The target is a subclass B3 metallo-beta-lactamase from a Gammaproteobacteria bacterium.

Target sequence: MERIIQEGDRIELGGVSLTVHEHPGHTEGSSSYAMTVRENGRDYRVLIANMGTINPGKQLVVDPTYPGVSNDFAGTYSNQKAMEVDVWVAAHASQYGMHGKWQPGQAYSADNFVDPSGFVAAVERLERIYYEQLQQERDQ

Starting minibinder: QRLPDSHRFVDDGVQVRARNGLPAREPADGRIVIREPLSDETQMVIEMVEVGNTVTVDVFEELIQ

This is the structural model for those sequences.
Amino acid sequence: MERIIQEGDRIELGGVSLTVHEHPGHTEGSSSYAMTVRENGRDYRVLIANMGTINPGKQLVVDPTYPGVSNDFAGTYSNQKAMEVDVWVAAHASQYGMHGKWQPGQAYSADNFVDPSGFVAAVERLERIYYEQLQQERDQ
Amino acid sequence: QRLPDSHRFVDDGVQVRARNGLPAREPADGRIVIREPLSDETQMVIEMVEVGNTVTVDVFEELIQ
């Protein structure tokens, strides 16, 4: 039986601990996972982010994907903007601009992925798209 | 370099390491897989693999089976 993951839960292996943050909207159960890792004497706050994209055809207030989805998205953007993040990744490389941060054949370094302002900018862009869609639905 | 036994390679993915952990019990390897649904058809996978004192965390998307 699988345990239901909740805000603040920790998932641990060896010296790594993922902290669960509930970031619903994209799905009702969407979560992001935070950890702190040490590389070359430096600590990095890492977020494996569940970005608040709205899949094509999904609705926020008119026949919503699920009850409360619009409020969930809004809460997620607000929460994510307030997080202290050094490095972020998501399910798709394009979501966090991996191609501009690292190329095949290049030596890996966590410093290449330090991008706190890029995370905030990505959240703000998705939030603007959300508000535009919310307005469109309300005007129809 | 061998891809982990995963269904998708996300160009380099994020690999993170736990440098300051206690020595792992030998010969124990650990693995935790978290599946985070993204749609009815796809999920984000977080795969944590422990080898010795190092934990690798890979992040990628795959189809839900």

All structures and binding outcomes here are computed predictions, not measurements.

## Variant 1

Binder E36 hydrogen-bonds to target Y33, N50 and the S31 backbone, P37 grazes target T27, and M48 rests on target L13, V16 and L18. Will E36->G, P37->W and M48->Y let the binder engage more strongly?

No, far less strongly, by prediction. No reliable bound arrangement emerges, so the start remains the working design. Lost hydrogen bonds or crowding by the rings could be responsible.

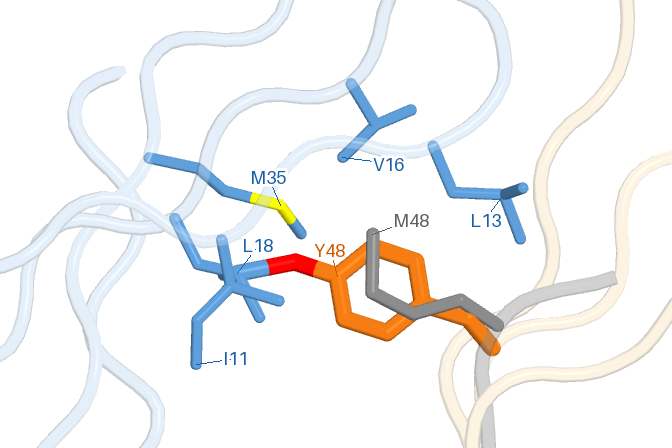
M48->Y beside target L13, V16 and L18, with the old side chain gray, the new one orange and the target blue. These views use one predicted model apiece and draw its polar contacts as dashes; the text follows the consensus of the predictions, so the two can differ.

## Variant 2

On the binder's strands, I32 meets target I11 and L13, V55 meets target L13 and V16, and V57 brushes target V16, M35 and I48. Do I32->E, V55->W and V57->Y make the association less stable?

Yes, predicted stability falls sharply, and the swaps are dropped. The binder cannot be placed with confidence, perhaps because a charge and bulky rings fit this hydrophobic patch poorly.

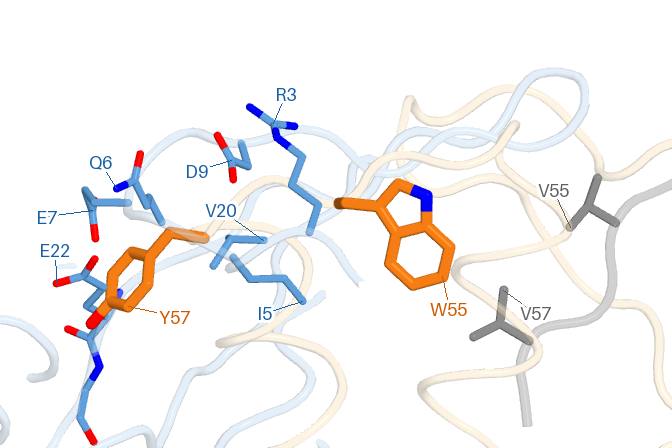
V55->W and V57->Y, laid onto the earlier pose, with target residues including I5, E7 and V20.

## Variant 3

Binder S6 and R19 make no lasting contact, and P37 grazes target T27. Does the variant with S6->G, R19->Q and P37->R show enhanced affinity?

Yes, predicted affinity is enhanced, and this becomes the working design. G6 and R37 only skim the target, and Q19 stays free. The binder shifts, however: its H7 hydrogen-bonds to target Y96, F9 meets target M35, and D11 meets target V16. A flexible glycine may help the first strand settle, though no swap is isolated.

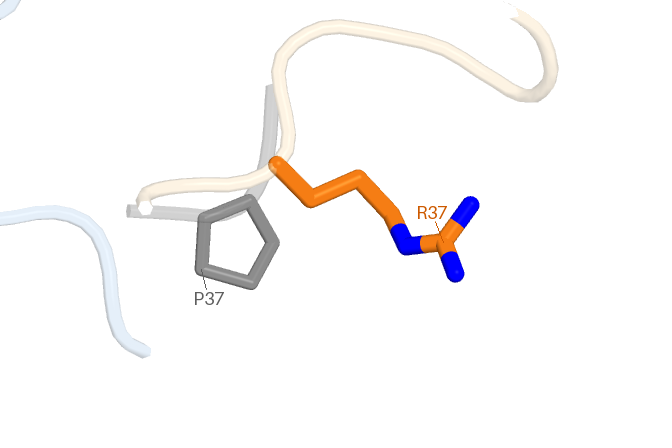
P37->R, with no target residue close enough to draw.

## Variant 4

In the binder's helix, G13 brushes target R38, and Q15 brushes target R38 and E39. With G13->V and Q15->E, is binding tightened or loosened?

Loosened, in the model, so the pair is set aside. Neither new residue holds a contact, and the binder moves, parting its H7 from target V89, Y96 and F113. That indirect loss may be the cost.

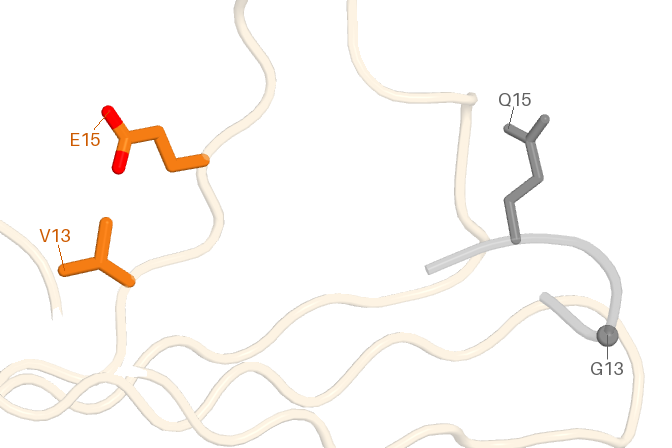
G13->V and Q15->E, with the old binder laid onto the new pose and no target residue nearby.

## Variant 5

Binder E36 hydrogen-bonds to target S31, Y33 and N50, while V59, on the last strand, lies against target I48 and V89. Will E36->D and V59->A strengthen engagement?

No, predicted binding is much weaker, with no dependable pose, and neither swap stays. Aspartate keeps the charge but may fall short of the polar partners, while alanine offers less hydrophobic surface.

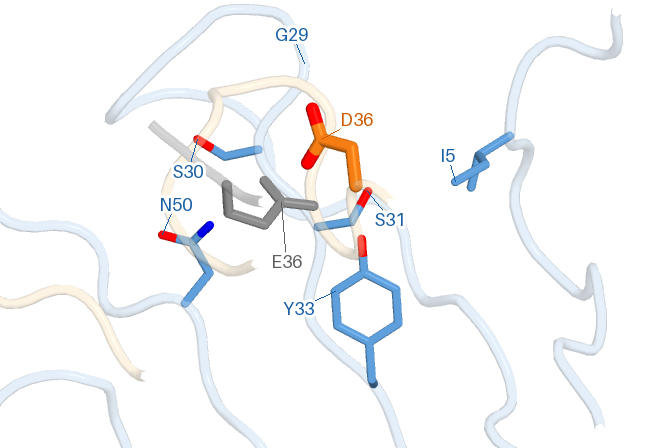
E36->D, laid onto the earlier pose, near target S31, Y33 and N50.

## Variant 6

Binder F9 sits against target M35, V46 and V89. In the helix, binder V16 touches target V37 and Y108, and A18 touches target Y108 and F113. Do F9->W, V16->I and A18->L destabilize the association?

Yes, it is modelled as less stable, and the swaps are discarded. In a shifted pose, I16 reaches target M35, but W9 and L18 hold nothing and binder H7 loses its bond to target Y96. The larger side chains may overfill the space.

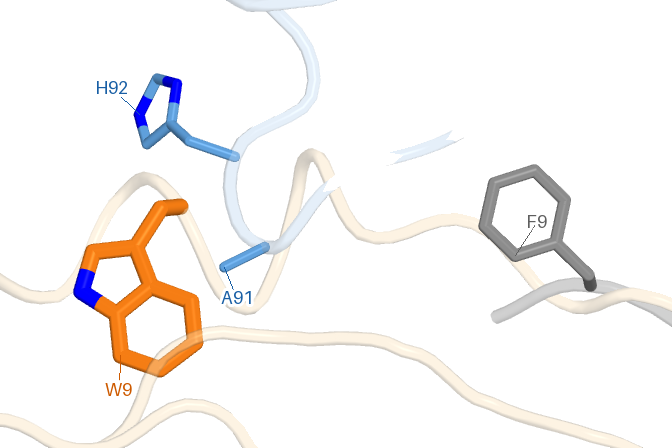
F9->W near target A91 and H92, with the old binder laid onto the new pose.

## Variant 7

Binder D11, on the first strand, lies against target V16, and G13 grazes target R38. Do D11->F and G13->V enhance affinity over the working design?

Yes, computed affinity rises, and both are carried forward. F11 spreads across target V16, M35 and V37, while V13 only brushes target G14. Binder V16 moves onto target G15 and V16, and Q19 onto target R38. Replacing a charge with a ring on hydrophobic surface is the likeliest benefit, though the swaps come together.

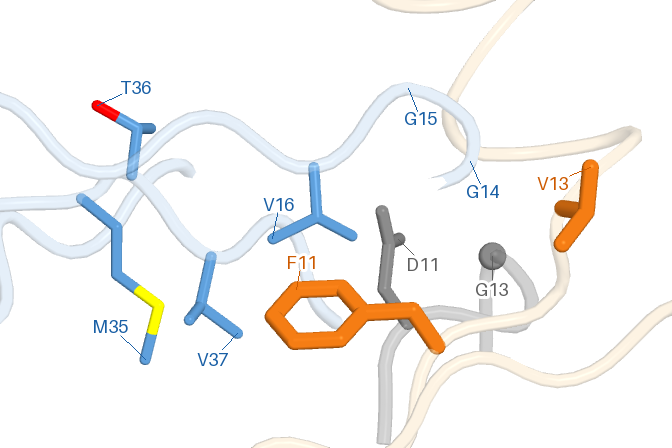
D11->F and G13->V with target G14, V16, M35 and V37.

## Variant 8

Binder D5, in a loop, skims target A93, M98 and H99, while F11 covers target V16, M35 and V37. With D5->Q and F11->I, does binding tighten or loosen?

It is predicted to loosen greatly, so neither is kept. Q5 comes away, I11 merely grazes target V37, and the shifted binder loses H7's hold on target V89, Y96 and F113. Isoleucine may span the patch less well than the ring.

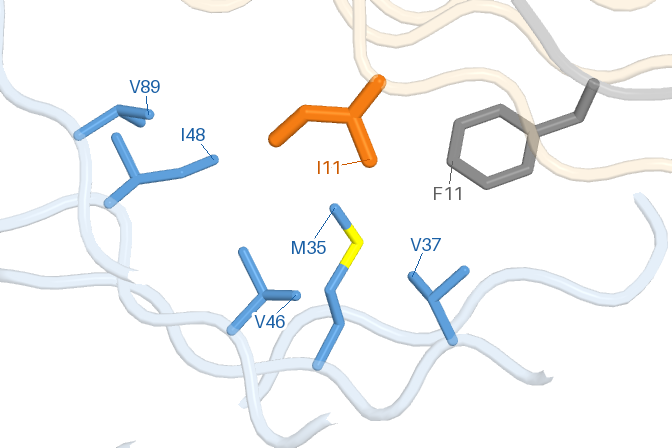
F11->I near target M35, V37 and V46, with the old binder laid onto the new pose.

## Variant 9

Binder D5 still skims the target around H99, and F11 covers target V16, M35 and V37. Will D5->M and F11->W let the binder engage more strongly?

No, about as strongly in the prediction, and the working design stands. M5 settles on target A93 and H99, while W11 keeps target V16 and M35 but not V37. Another aromatic seems acceptable, or gains and losses may cancel.

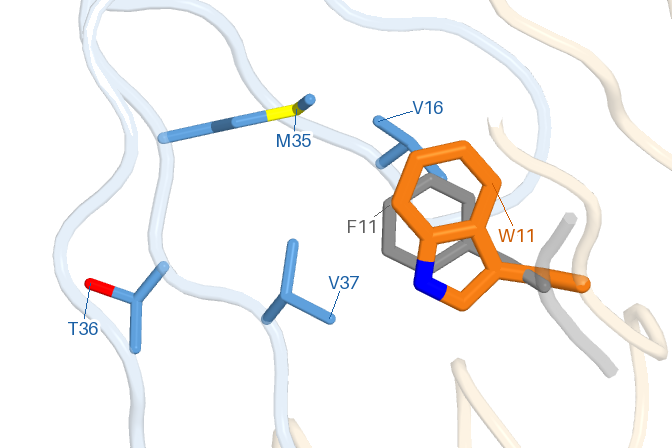
F11->W with target V16, M35 and V37.

## Variant 10

Binder R17, in the helix, brushes target G14 and G15, D5 lies lightly by target H99, and F11 covers the patch around target M35. Do D5->H, F11->M and R17->S make the association less stable?

Yes, far less stable as computed, and all are dropped. H5 and S17 lack steady contacts, and M11 scarcely reaches target M35. The binder shifts, loosening its H7 and F9 contacts, which suggests the first strand is unseated.

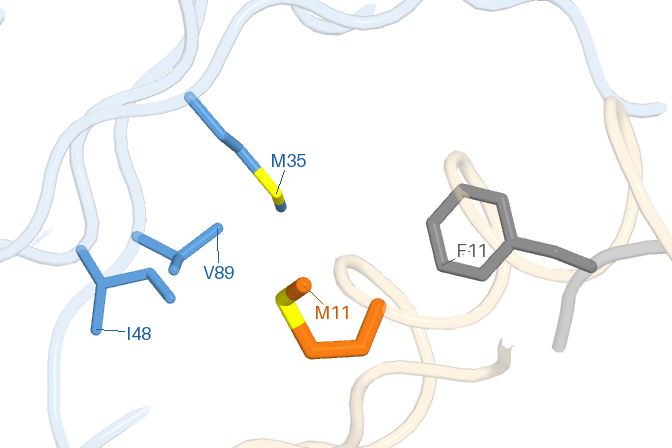
F11->M near target M35, I48 and V89, with the old binder laid onto the new pose.

## Variant 11

Binder helix residues V14 and Q15 have no steady partner on the target. Does the variant with V14->A and Q15->E show enhanced affinity?

Yes, predicted affinity improves, making this the working design. Neither new residue engages the target, though binder M44 regains target I48. Alanine may stabilize the helix, but the contacts explain little. Q15->E and G13->V, unfavorable together earlier, are now both present, so context seems to matter.

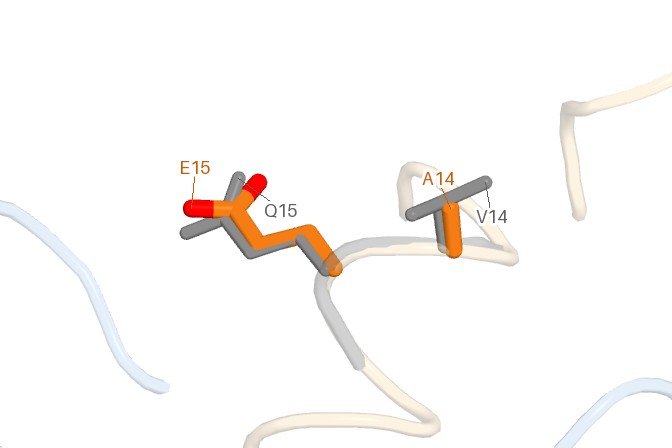
V14->A and Q15->E, with no target residue close enough to draw.

## Variant 12

Binder R17 grazes target G14 and G15, and Q19 leans on target R38. With R17->E and Q19->R, is binding tightened or loosened?

Loosened, by the look of the model, so both are rejected. E17 has no partner, and binder N20 loses its hydrogen bond to the target G15 backbone. R19 still touches target R38, but the neighboring positive charges probably repel.

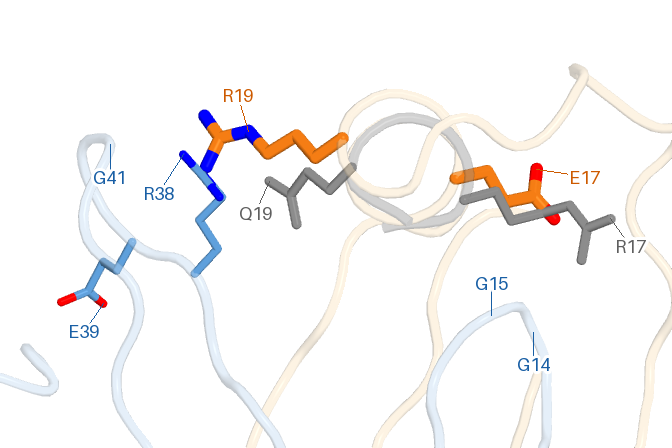
R17->E and Q19->R with target G14, G15 and R38.

## Variant 13

Binder loop residues E26 and D29 make no lasting target contact. Will E26->P and D29->P make engagement stronger?

No, it is expected to be about as strong, and the working design is unchanged. The prolines stay off the target, though binder V59 picks up target V89. This loop apparently tolerates stiffening.

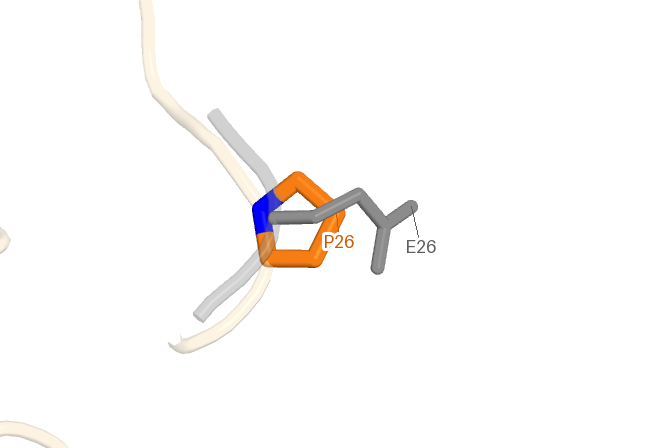
E26->P, with no target residue close enough to draw.

## Variant 14

Neither binder E26 nor T54, on the last strand, steadily touches the target. Do E26->P and T54->I destabilize the association?

Yes, predicted stability drops steeply, and neither stays. The new residues gain no contact, while binder H7 loses packing against target Y96 and binder V16 leaves target G15 and V16. Because E26->P is tolerated alongside D29->P, suspicion falls on T54->I, though no direct contact explains why.

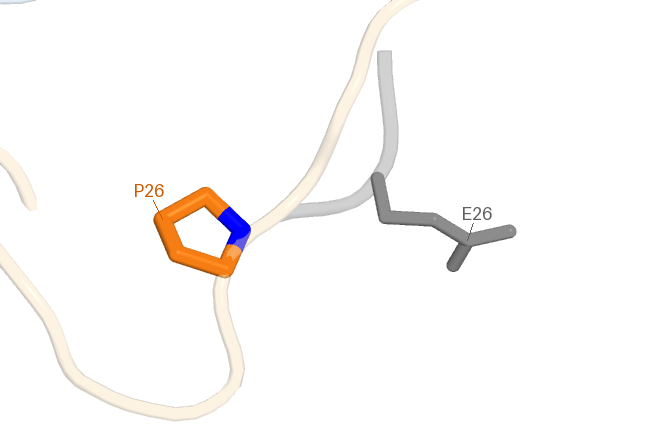
E26->P, with the old binder laid onto the new pose and no target residue nearby.

## Variant 15

Binder F11 covers target V16, M35 and V37, R17 skims target G14 and G15, and E36 bonds to target S31, Y33 and N50. Do F11->I, R17->Q and E36->T enhance affinity?

No, modelled affinity is diminished, and the swaps are left behind. I11 misses target M35, Q17 is free, and T36 keeps only the hydrogen bond to target Y33. The shorter side chains plausibly lack reach.

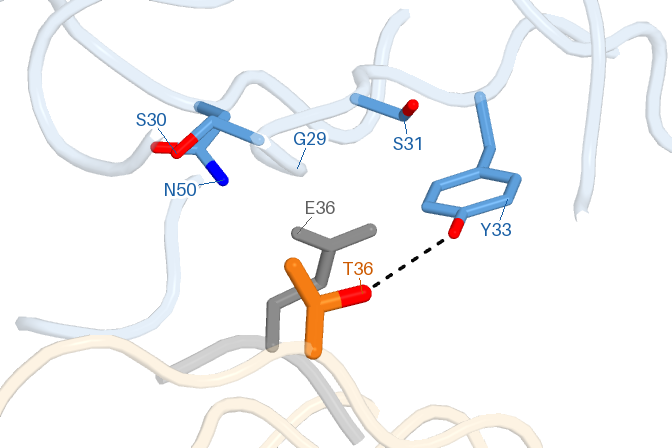
E36->T with target S31, Y33 and N50.

## Variant 16

Binder D29, in a loop, and Q43, on the third strand, have no steady target partners. With D29->P and Q43->E, is binding tightened or loosened?

Seemingly neither, by prediction, so the working design holds. Both positions remain outside the interface, and new contacts elsewhere, such as binder R37 against target T27, bring no evident benefit.

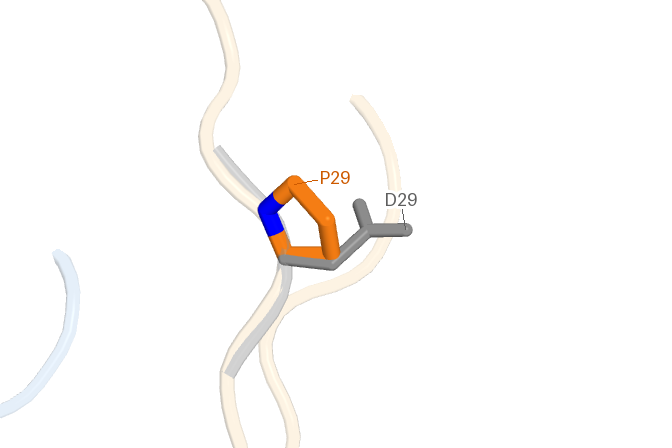
D29->P, with no target residue close enough to draw.

## Variant 17

Binder D5 now rests on target H99, and M48, on the third strand, on target L13, V16 and L18. Will D5->G and M48->E let the binder engage more strongly?

No, less strongly in the model, and both are dropped. G5 loses its contact, and E48 retains target L13 and L18 but not V16. Placing a carboxylate among hydrophobic residues is probably costly, though the loop swap may contribute.

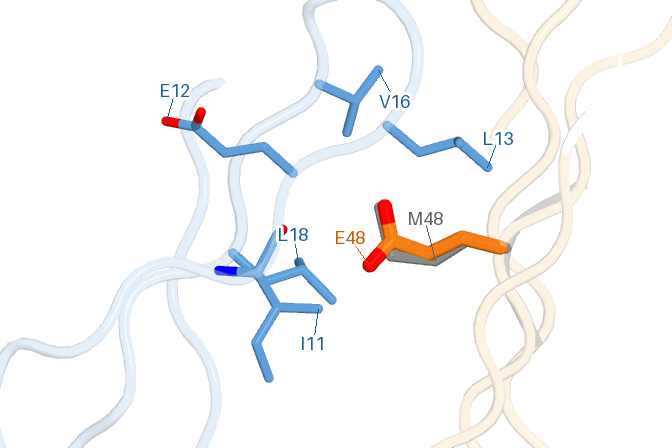
M48->E with target L13, V16 and L18.

## Variant 18

Binder F9 nestles against target M35, V46 and V89, while L22, in a loop, grazes target G15. Do F9->L and L22->D make the association less stable?

Yes, computed stability declines, so neither is adopted. L9 touches target M35 and W102, D22 holds nothing, and binder F11 slips off target M35. Leucine may fill the site less well and give the neighboring ring less support.

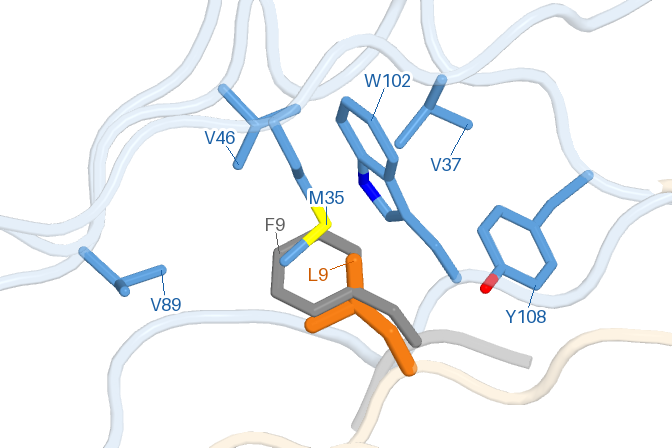
F9->L with target M35, V46, V89 and W102.

## Variant 19

Binder F11 lies across target V16, M35 and V37, and E36 bonds to target S31, Y33 and N50. Do F11->R and E36->R enhance affinity over the working design?

No, predicted affinity is comparable, and the working design stays. R11 lies against target V16 and V37, while R36 touches target I5 and hydrogen-bonds to target Y33. Arginine's long stem and polar tip may substitute in both places, so neither the ring nor the negative charge appears indispensable.

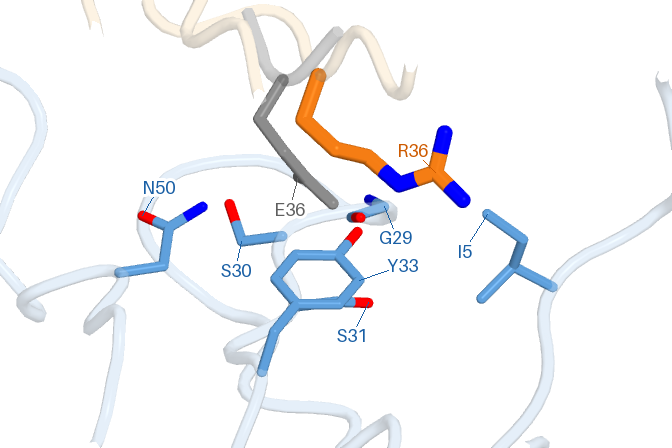
E36->R with target I5, S31, Y33 and N50.

## The resulting design

The best design is variant 11, predicted to bind far better than the start. It carries S6->G, D11->F, G13->V, V14->A, Q15->E, R19->Q and P37->R.

Final sequence: QRLPDGHRFVFDVAEVRAQNGLPAREPADGRIVIRERLSDETQMVIEMVEVGNTVTVDVFEELIQ

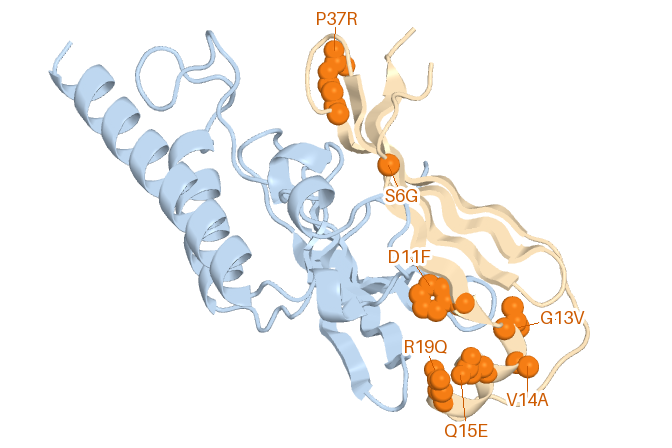
The final complex, with the target pale blue, the binder pale orange and side chains that differ from the start as orange spheres.

## What does this target want from a binder?

The predictions favor a broad hydrophobic face on the binder's strands. Binder I32, I34, M48 and V55 cover the region of target I11, L13, V16 and L18, while binder M44, I46 and V59 gather around target I48.

On the first strand, they favor histidine at 7, hydrogen-bonding to target Y96 and Y108, and phenylalanines at 9 and 11 around target M35. Tryptophan or arginine at 11 also holds up in the combinations tried. Binder position 36 seems to suit a long polar side chain that reaches target Y33, either glutamate or arginine.

Although the swaps are never tested singly, the predictions argue against acids at binder positions 32 and 48, bulky rings at 48, 55 and 57, shorter residues at 36, isoleucine or methionine at 11, and positive charge beside target R38. Positions without target contacts also need care, since swaps there can disturb the interface elsewhere.